Side chains at the interface of a minibinder and a PIN domain nuclease

The target is a PIN domain nuclease from Thermoproteota, and the sequence shown may be one domain of the full protein.

Target sequence: MSYIDTSIIVAALDPQDPRFKKARALLEEEGDKVISEVVLAELASIVARREGITSSIASRLGLSREEALIAILLYILKRFNLRYKSIENTTRLPLIGKVYRPIATAVELAPWAKLRTLDLLHVAYVKLMKNGGEPIRKLVTADSDFKKARRLLKEEVCIDLHIITC

The site is mostly helical. The target's Ile53, Ile57, Leu61, Ile70, Ala71, Ile72, Leu74 and Tyr75 form a largely hydrophobic surface, accompanied by the charged Arg24, Arg60, Glu67, Lys78 and Arg79 and a loop at Gly62 and Leu63. The binder, an 81-residue minibinder, meets it with two helices and the loop between them.

Starting binder: RRRRRRRRIREVLEALAALRRFKRFLRRVARRLRRIKYKPVGNPFIDDFFDNPDPIPKDTEEEVDRRRDRLRDRLDELERA

A model of the two together, with the target as the first chain:
């Protein structure tokens, strides 16, 4: 099973992306694929900002922009056979109190990963999903900045990092 | 105790209403996609979206139905207590 980073999906949706062909082939050939709440949020933001796509689908189907966005997100999940998984629990951090578990996990990882916030959340979700029993073997991304986390992923999460490039 | 139970019942009823709205939305989109005479525009994503006869799958409706059934069971439990 592979955790799919947002960048792969975005590349697979844009024929002008130099990684488009590799990203499409990967998404169609990979077996079990999983995404998180962070990927869903990132996709929603990116699709919403692609006004030509959203507007075209909305007008042709007689949908609001919000309805079209939801339809597009559901289509992406189906088109690439992406399994969505959420983390629904909280934990307590000293002095801070109740914190959503992916956020708490990201806080714990931050000193070691040195990643941007959203990338750090991807790693936190992978760790939680794998510890929760998902047989995730690799994180797949088109973002070379993830190289910084290769050791952390291997040592703390026991998964491989697969980066696609042009 | 009684206020907490009433609040939870209200939350379950709101969740059931949201699932009904979502199921109607799924059916509306699927129905419109099946009826549309779409002319390709040269964008592979848009063209693929409209060329797919079932972009919102049947298993999504089945998952909505399962969530509805669980919420109905939850409501029955709360009303019995």
């Amino acid at each position: 099973m592979s955790y799919i980073d947002t960048s792969i999906i975005v590349a697979a949706l844009d024929p002008q992306d130099p990684r488009f062909k590799k990203a499409r082939a990967l998404l169609e050939e990979e077996g079990d694929k999983v995404i998180s709440e962070v990927v869903l949020a990132e996709l929603a933001s990116i699709v919403a900002r692609r006004e030509g796509i959203t507007s075209s689908i909305a007008s042709r189907l007689g949908l609001s922009r919000e309805e079209a966005l939801i339809a597009i997100l559901l289509y992406i999940l189906k088109r690439f056979n992406l399994r969505y998984k959420s983390i629904e629990n909280t934990t307590r951090l000293p002095l801070i109190g109740k914190v959503y578990r992916p956020i708490a996990t990201a806080v714990e990882l931050a000193p070691w990963a040195k990643l941007r916030t959203l990338d750090l959340l991807h790693v936190a979700y992978v760790k939680l999903m794998k510890n929760g029993g998902e047989p995730i073997r690799k994180l797949v991304t088109a973002d070379s900045d993830f190289k910084k986390a290769r050791r952390l992923l291997k040592e703390e999460v026991c998964i491989d990092l697969h980066i696609i490039t042009c | 105790r009684r206020r907490r139970r009433r609040r939870r019942i209200r939350e379950v009823l709101e969740a059931l209403a949201a699932l009904r709205r979502f199921k109607r939305f799924l059916r509306r989109v699927a129905r419109r996609l099946r009826r549309i005479k779409y002319k390709p525009v040269g964008n592979p994503f848009i063209d693929d979206f409209f060329d797919n006869p079932d972009p919102i799958p049947k298993d999504t409706e089945e998952e909505v139905d399962r969530r509805r059934d669980r919420l109905r069971d939850r409501l029955d439990e709360l009303e019995r207590a």

All structures and binding effects described here are computed, and none has been measured. Each variant is made from, and compared with, the current lead, the best design up to that point.

1. How is predicted binding affected by Phe25→Val? Negatively. In the binder's first helix, Phe25 rests against the target's Glu67, Ile70 and Ala71. Valine may be too short to span that patch, but the variant cannot be placed reliably on the target, so its contacts are unknown. The starting design remains the lead.

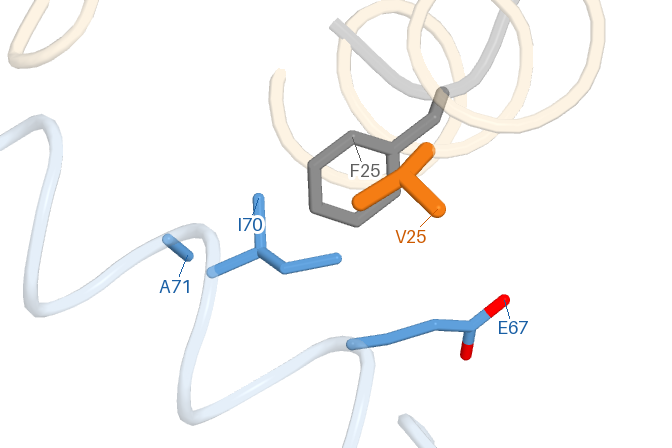
Phe25→Val beside target Glu67, Ile70 and Ala71, with the old side chain in gray, the new one in orange and target residues in blue. In every panel, a dashed line is a polar contact in that particular model; the text goes by what most predictions agree on, which may be fewer bonds.

2. What is the impact of Val41→Ile on modelled binding strength? It increases. This binder loop position only grazes the target's Arg60, before and after. Isoleucine offers a little more nonpolar surface, though the contacts do not explain the gain. Ile41 is carried forward.

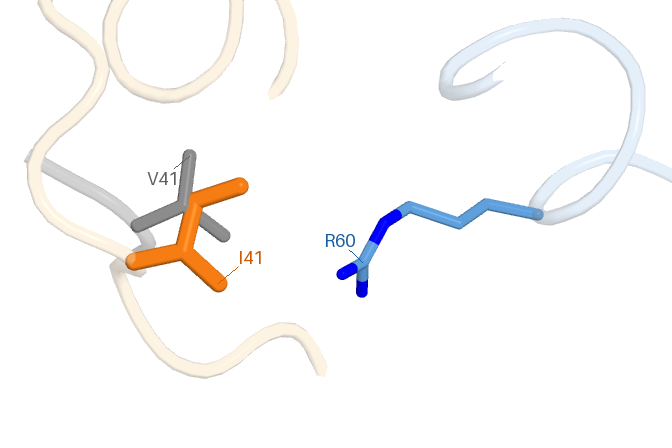
Val41→Ile beside target Arg60.

3. In brief, what is the predicted binding consequence of Ile46→Tyr + Asp54→Ser? A large decline. In the binder's second helix, Tyr46 keeps the contact with target Ile53 and adds Ile57 and Ile72, while Ser54 retains a backbone hydrogen bond to target Lys78. The binder's loop gains contacts, but its Phe45 leaves target Ile53 and Ile72, and its Asp48 loses a salt bridge to target Arg24. The bulky tyrosine may displace its neighbours, although neither replacement is tested alone. Both are dropped.

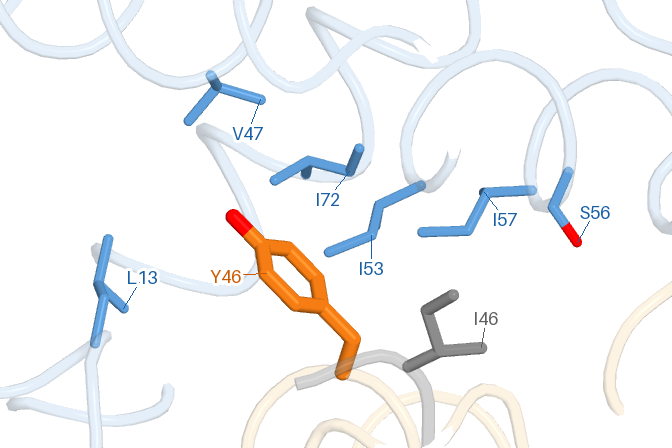
Ile46→Tyr among target residues including Ile53, Ile57 and Ile72.

4. Is the Asp48→His variant expected to keep, gain or lose binding? It is likely to lose a great deal. This second-helix position trades its salt bridge with target Arg24 for packing and a hydrogen bond with target Tyr75. A bulky, mostly neutral ring seems a poor substitute for a carboxylate beside arginine. Asp48 stays.

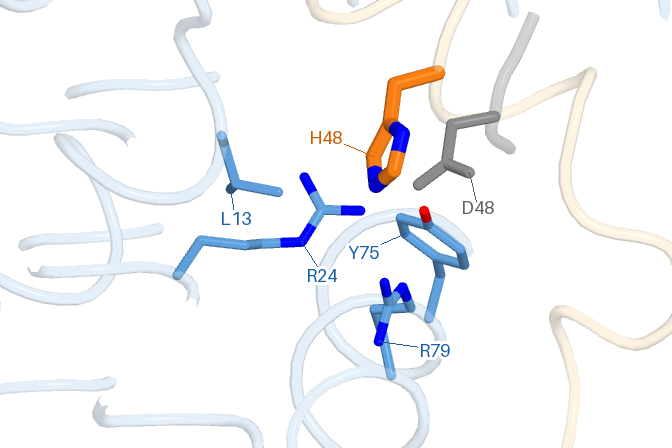
Asp48→His with target Leu13, Arg24, Tyr75 and Arg79.

5. How does Arg32→Asn affect computed binding? Very negatively. From the binder's first helix, Arg32 lies against target Leu61 and hydrogen-bonds to the backbone of Leu61 and Gly62. Asparagine is probably too short to do the same, though the variant yields no dependable structure of the complex. The current lead stands.

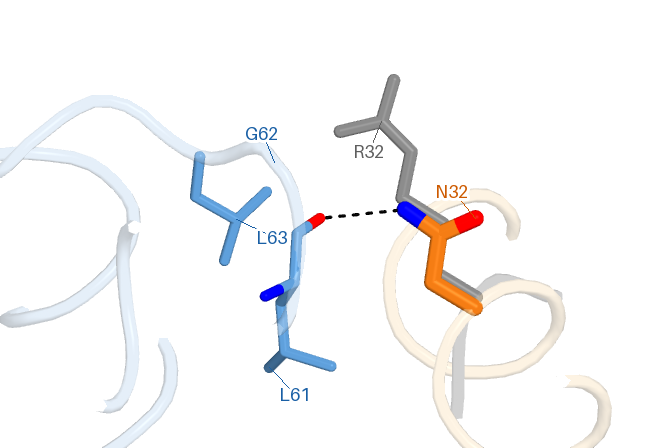
Arg32→Asn near target Leu61, Gly62 and Leu63.

6. What does Phe25→Leu do to predicted binding strength? It decreases it. Leucine still meets the target's Glu67 and Ile70 but misses Ala71, while binder Phe22 picks up a contact with target Ile70. Being hydrophobic appears insufficient here, perhaps because a broad ring covers more of the target helix. Phe25 is kept.

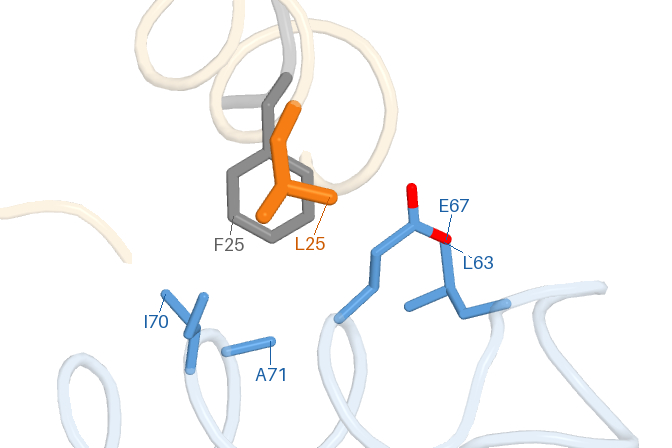
Phe25→Leu with target Leu63, Glu67, Ile70 and Ala71.

7. What is the modelled binding consequence of Ile41→Met? Decline. In the binder's loop, methionine brushes target Ser56 as well as Arg60 but settles against neither. A branched side chain may steady the loop better, though such light contacts offer little evidence. Ile41 remains.

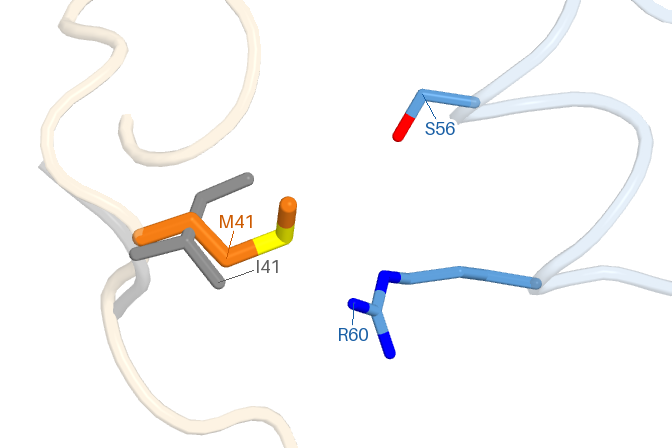
Ile41→Met near target Ser56 and Arg60.

8. With Ile41 now in place, is Phe25→Val expected to keep, gain or lose binding? It is likely to lose binding again. Valine touches only target Glu67, giving up Ile70 and Ala71. The binder's Phe22, Arg28 and Ile46 gain contacts with target Ile70, Leu63 and Ile57, respectively, but these apparently cannot make up for the ring. The variant is set aside.

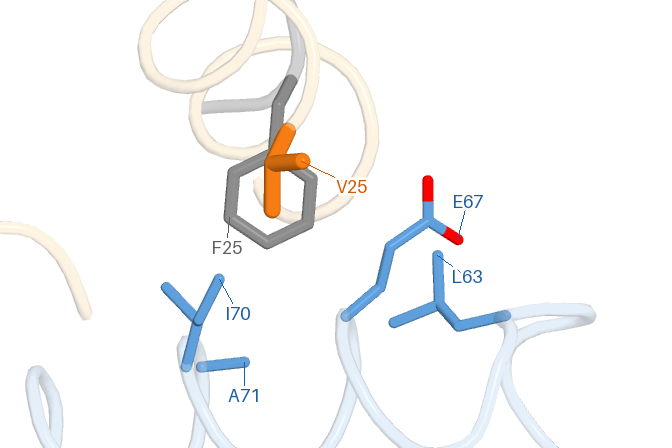
Phe25→Val with target Leu63, Glu67, Ile70 and Ala71.

9. How is predicted binding affected by Arg28→Phe + Arg32→Val? Very negatively. These nonpolar replacements in the binder's first helix can supply neither Arg28's salt bridge to target Glu67 nor Arg32's hydrogen bonds to the target backbone. No trustworthy placement emerges. The result echoes Arg32→Asn, but the paired effects cannot be separated, and neither replacement is kept.

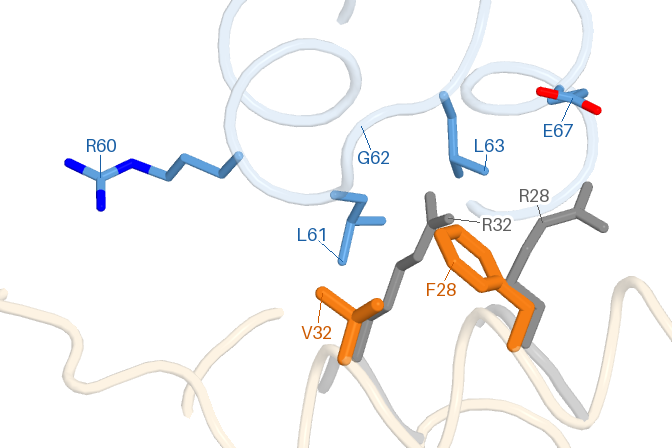
Arg28→Phe + Arg32→Val near target Arg60, Leu61, Gly62, Leu63 and Glu67.

10. What is the impact of Ile46→Leu on computed binding strength? It is essentially unaffected. Leucine keeps the contact with target Ile53 and also reaches Ser56 and Ile57. A similarly sized aliphatic side chain seems tolerated, and touching more residues brings no clear benefit. The current lead retains Ile46.

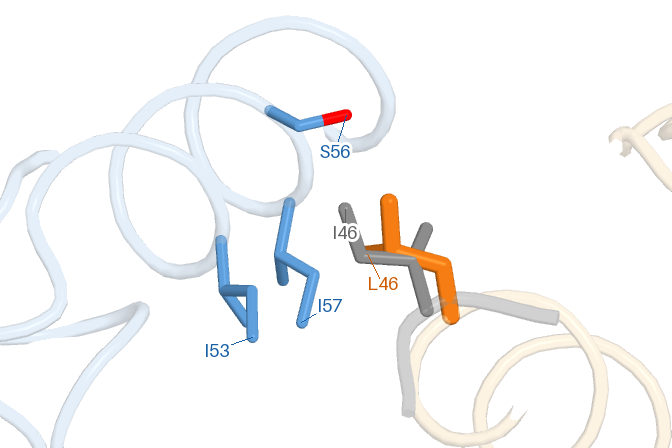
Ile46→Leu with target Ile53, Ser56 and Ile57.

11. In brief, what is the predicted binding consequence of Phe25→Tyr + Phe45→Leu? None to speak of. Binder Tyr25 keeps a ring against target Glu67 and Ile70 and hydrogen-bonds to the backbone of Glu67 and Ala71. In the binder's second helix, Leu45 holds target Ile53 and Tyr75 but loses Leu13 and Ile72, while neighbouring Ile46 gains target Ile57. The effects may cancel, or both may be small. Neither replacement is adopted.

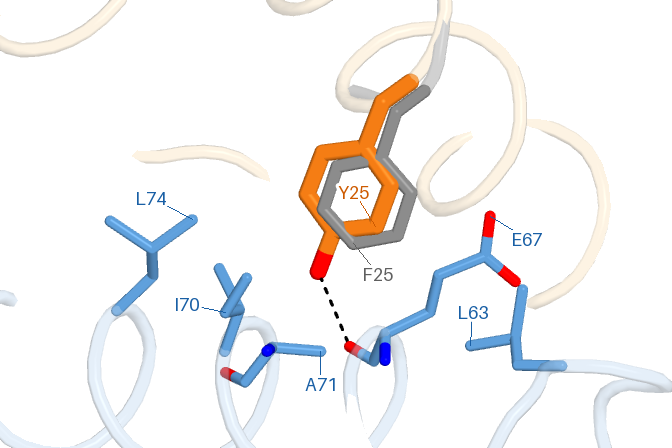
Phe25→Tyr with target Leu63, Glu67, Ile70, Ala71 and Leu74.

12. Is the Pro53→Met variant expected to keep, gain or lose binding? It is likely to gain a great deal. Binder Pro53 has no lasting contact with the target, whereas methionine lies against target Ala71 and Tyr75. The binder's Ile46, Asn52 and Ile56 gain target Ile57, Arg79 and Lys78, respectively, although its Phe50 leaves target Ile57 and its Asp54 loses the backbone hydrogen bond to target Lys78. Methionine plausibly covers unused hydrophobic surface, and removing proline may also ease strain in the second helix. This becomes the current lead.

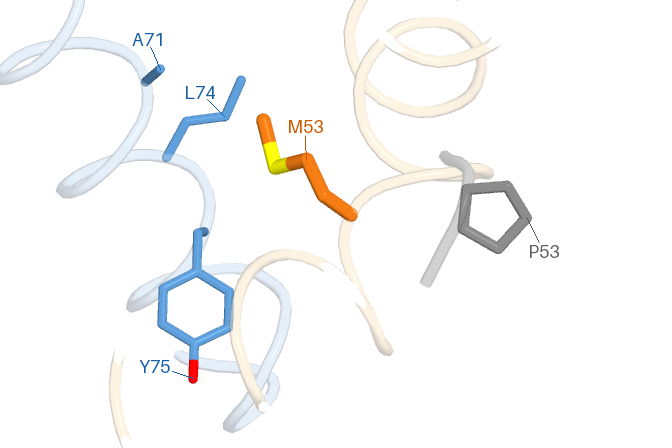
Pro53→Met with target Ala71, Leu74 and Tyr75, the old binder laid onto the new pose.

13. How does Asp48→Val affect modelled binding? Negatively. In the current lead, Asp48 forms salt bridges with target Arg24 and Arg79 and hydrogen-bonds to Tyr75. Valine merely skims that tyrosine, and binder Asn52 loses target Arg79. A nonpolar side chain seems ill suited to this positively charged patch, and Asp48 stays.

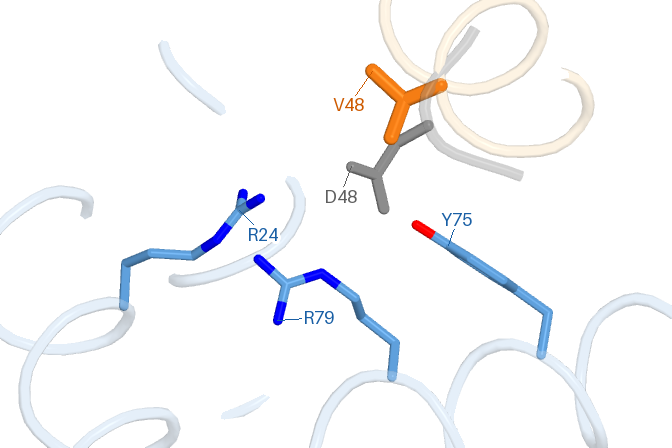
Asp48→Val with target Arg24, Tyr75 and Arg79.

14. What does Ile36→Val do to predicted binding strength? It leaves it about the same. The shorter loop residue loosens its contact with target Arg60, and binder Val29 loses target Leu63, suggesting that neither contact contributes much. The current lead is unchanged.

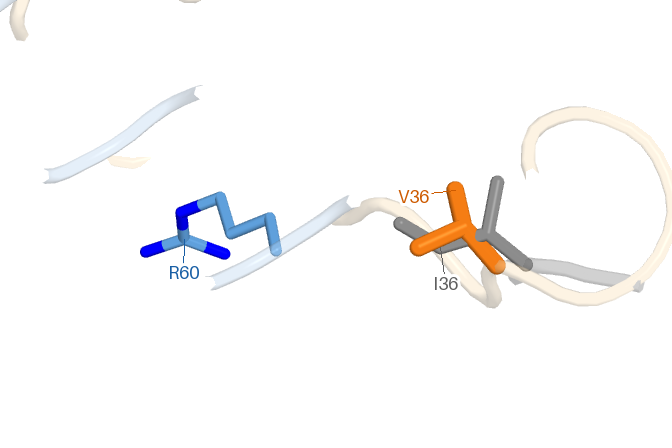
Ile36→Val beside target Arg60.

15. In brief, what is the computed binding consequence of Phe50→Ala? A steep decline. From the binder's second helix, Phe50 covers target Arg60 and Leu61, while alanine makes no stable contact. Binder Ile46 also loses target Ile57, and binder Phe49 loses target Ala71. The ring probably supports the surrounding packing as well as its own, and it is retained.

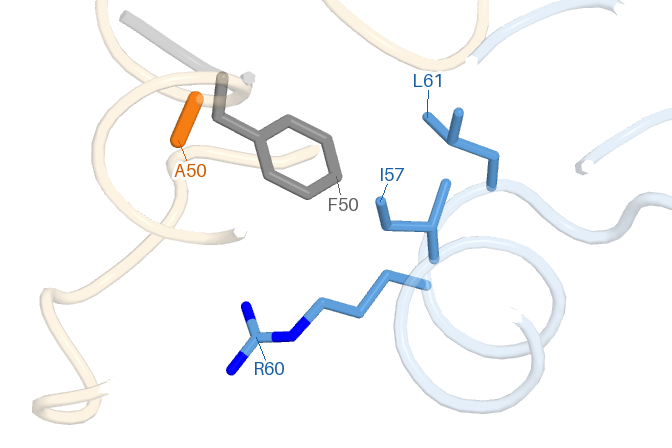
Phe50→Ala with target Ile57, Arg60 and Leu61.

16. Is Phe49→His + Glu63→Phe expected to keep, gain or lose binding? It is likely to lose heavily. On the current lead's second helix, Phe49 nestles among target Ile57, Leu61, Ala71, Ile72 and Tyr75, and binder Glu63 pairs with target Lys78. The variant's position on the target is uncertain. A polar ring in a hydrophobic patch, the removal of a salt bridge, or both could be responsible. The pair is discarded.

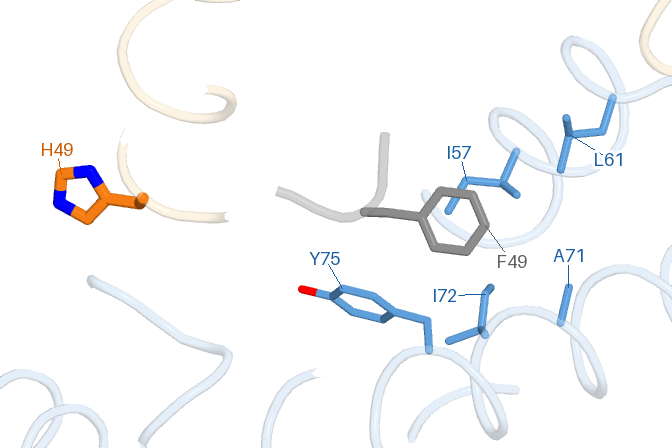
Phe49→His with target Ile57, Leu61, Ala71, Ile72 and Tyr75, the variant laid onto the earlier design's pose.

17. How is predicted binding affected by Ile41→Gln + Asp48→Gly? It isn't, really. Binder Ile41, by now resting on target Arg60, gives way to a glutamine that hydrogen-bonds to it. Binder Gly48 forfeits the salt bridges but has a backbone hydrogen bond to target Tyr75, and binder Asn52 loses target Arg79. Glutamine may offset a loss, or glycine may be easier to accommodate than histidine or valine. The current lead stands.

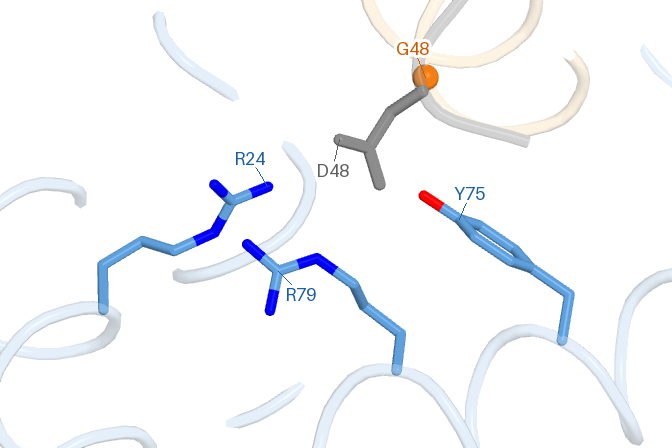
Asp48→Gly with target Arg24, Tyr75 and Arg79.

18. What is the impact of Arg28→Leu + Phe45→Ile on modelled binding strength? It increases. Binder Leu28 gives up the salt bridge to target Glu67 and leans on target Leu63, which binder Val29 no longer touches. Binder Ile45 keeps target Leu13 and Ile53 and exchanges Ile57, Ile72 and Tyr75 for Pro15 and Phe20. Both find nonpolar partners that may suit them, but neither can be credited alone. Both are carried forward.

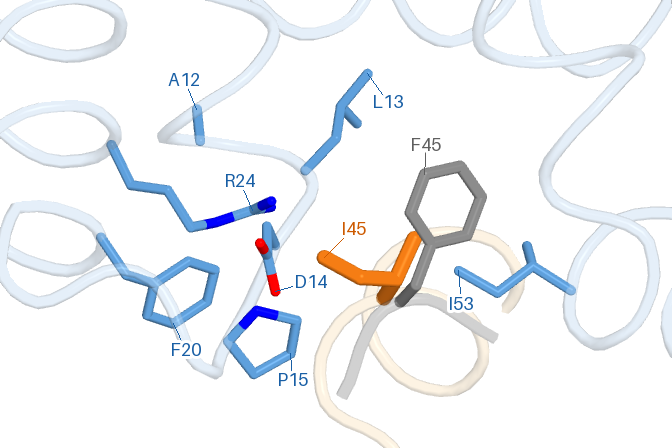
Phe45→Ile among target residues including Leu13, Pro15, Phe20 and Ile53.

The best design overall carries Arg28→Leu + Val41→Ile + Phe45→Ile + Pro53→Met, and it is predicted to bind far better than the starting binder, with a confidently modelled interface.

Final binder: RRRRRRRRIREVLEALAALRRFKRFLRLVARRLRRIKYKPIGNPIIDDFFDNMDPIPKDTEEEVDRRRDRLRDRLDELERA

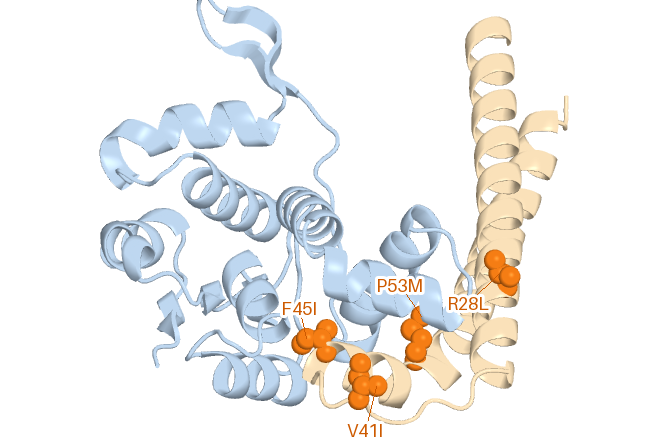
The whole final complex, with the target in pale blue, the binder in pale orange and the side chains that differ from the start as orange spheres.

The predictions favor a binder that covers the target's hydrophobic helices with large nonpolar side chains. On the binder's second helix, these are Met53 against target Ala71 and Tyr75, Phe50 against target Arg60 and Leu61, and probably Phe49, which was changed only in a pair. On its first helix, they favor an aromatic ring at position 25, together with Arg32 to reach the target backbone at Leu61 and Gly62.

Around that core, they favor isoleucine at binder position 41, isoleucine or leucine at 46, and Leu28 combined with Ile45. Binder Asp48 suits the target's Arg24 and Arg79, although glycine is tolerated there alongside Gln41. In the binder, the predictions argue against smaller aliphatic residues at 25, shortening 32 or 50, methionine at 41, histidine or valine at 48, and proline at 53. Tyrosine at 46 and histidine at 49 also look unfavorable, on the weaker evidence of paired replacements.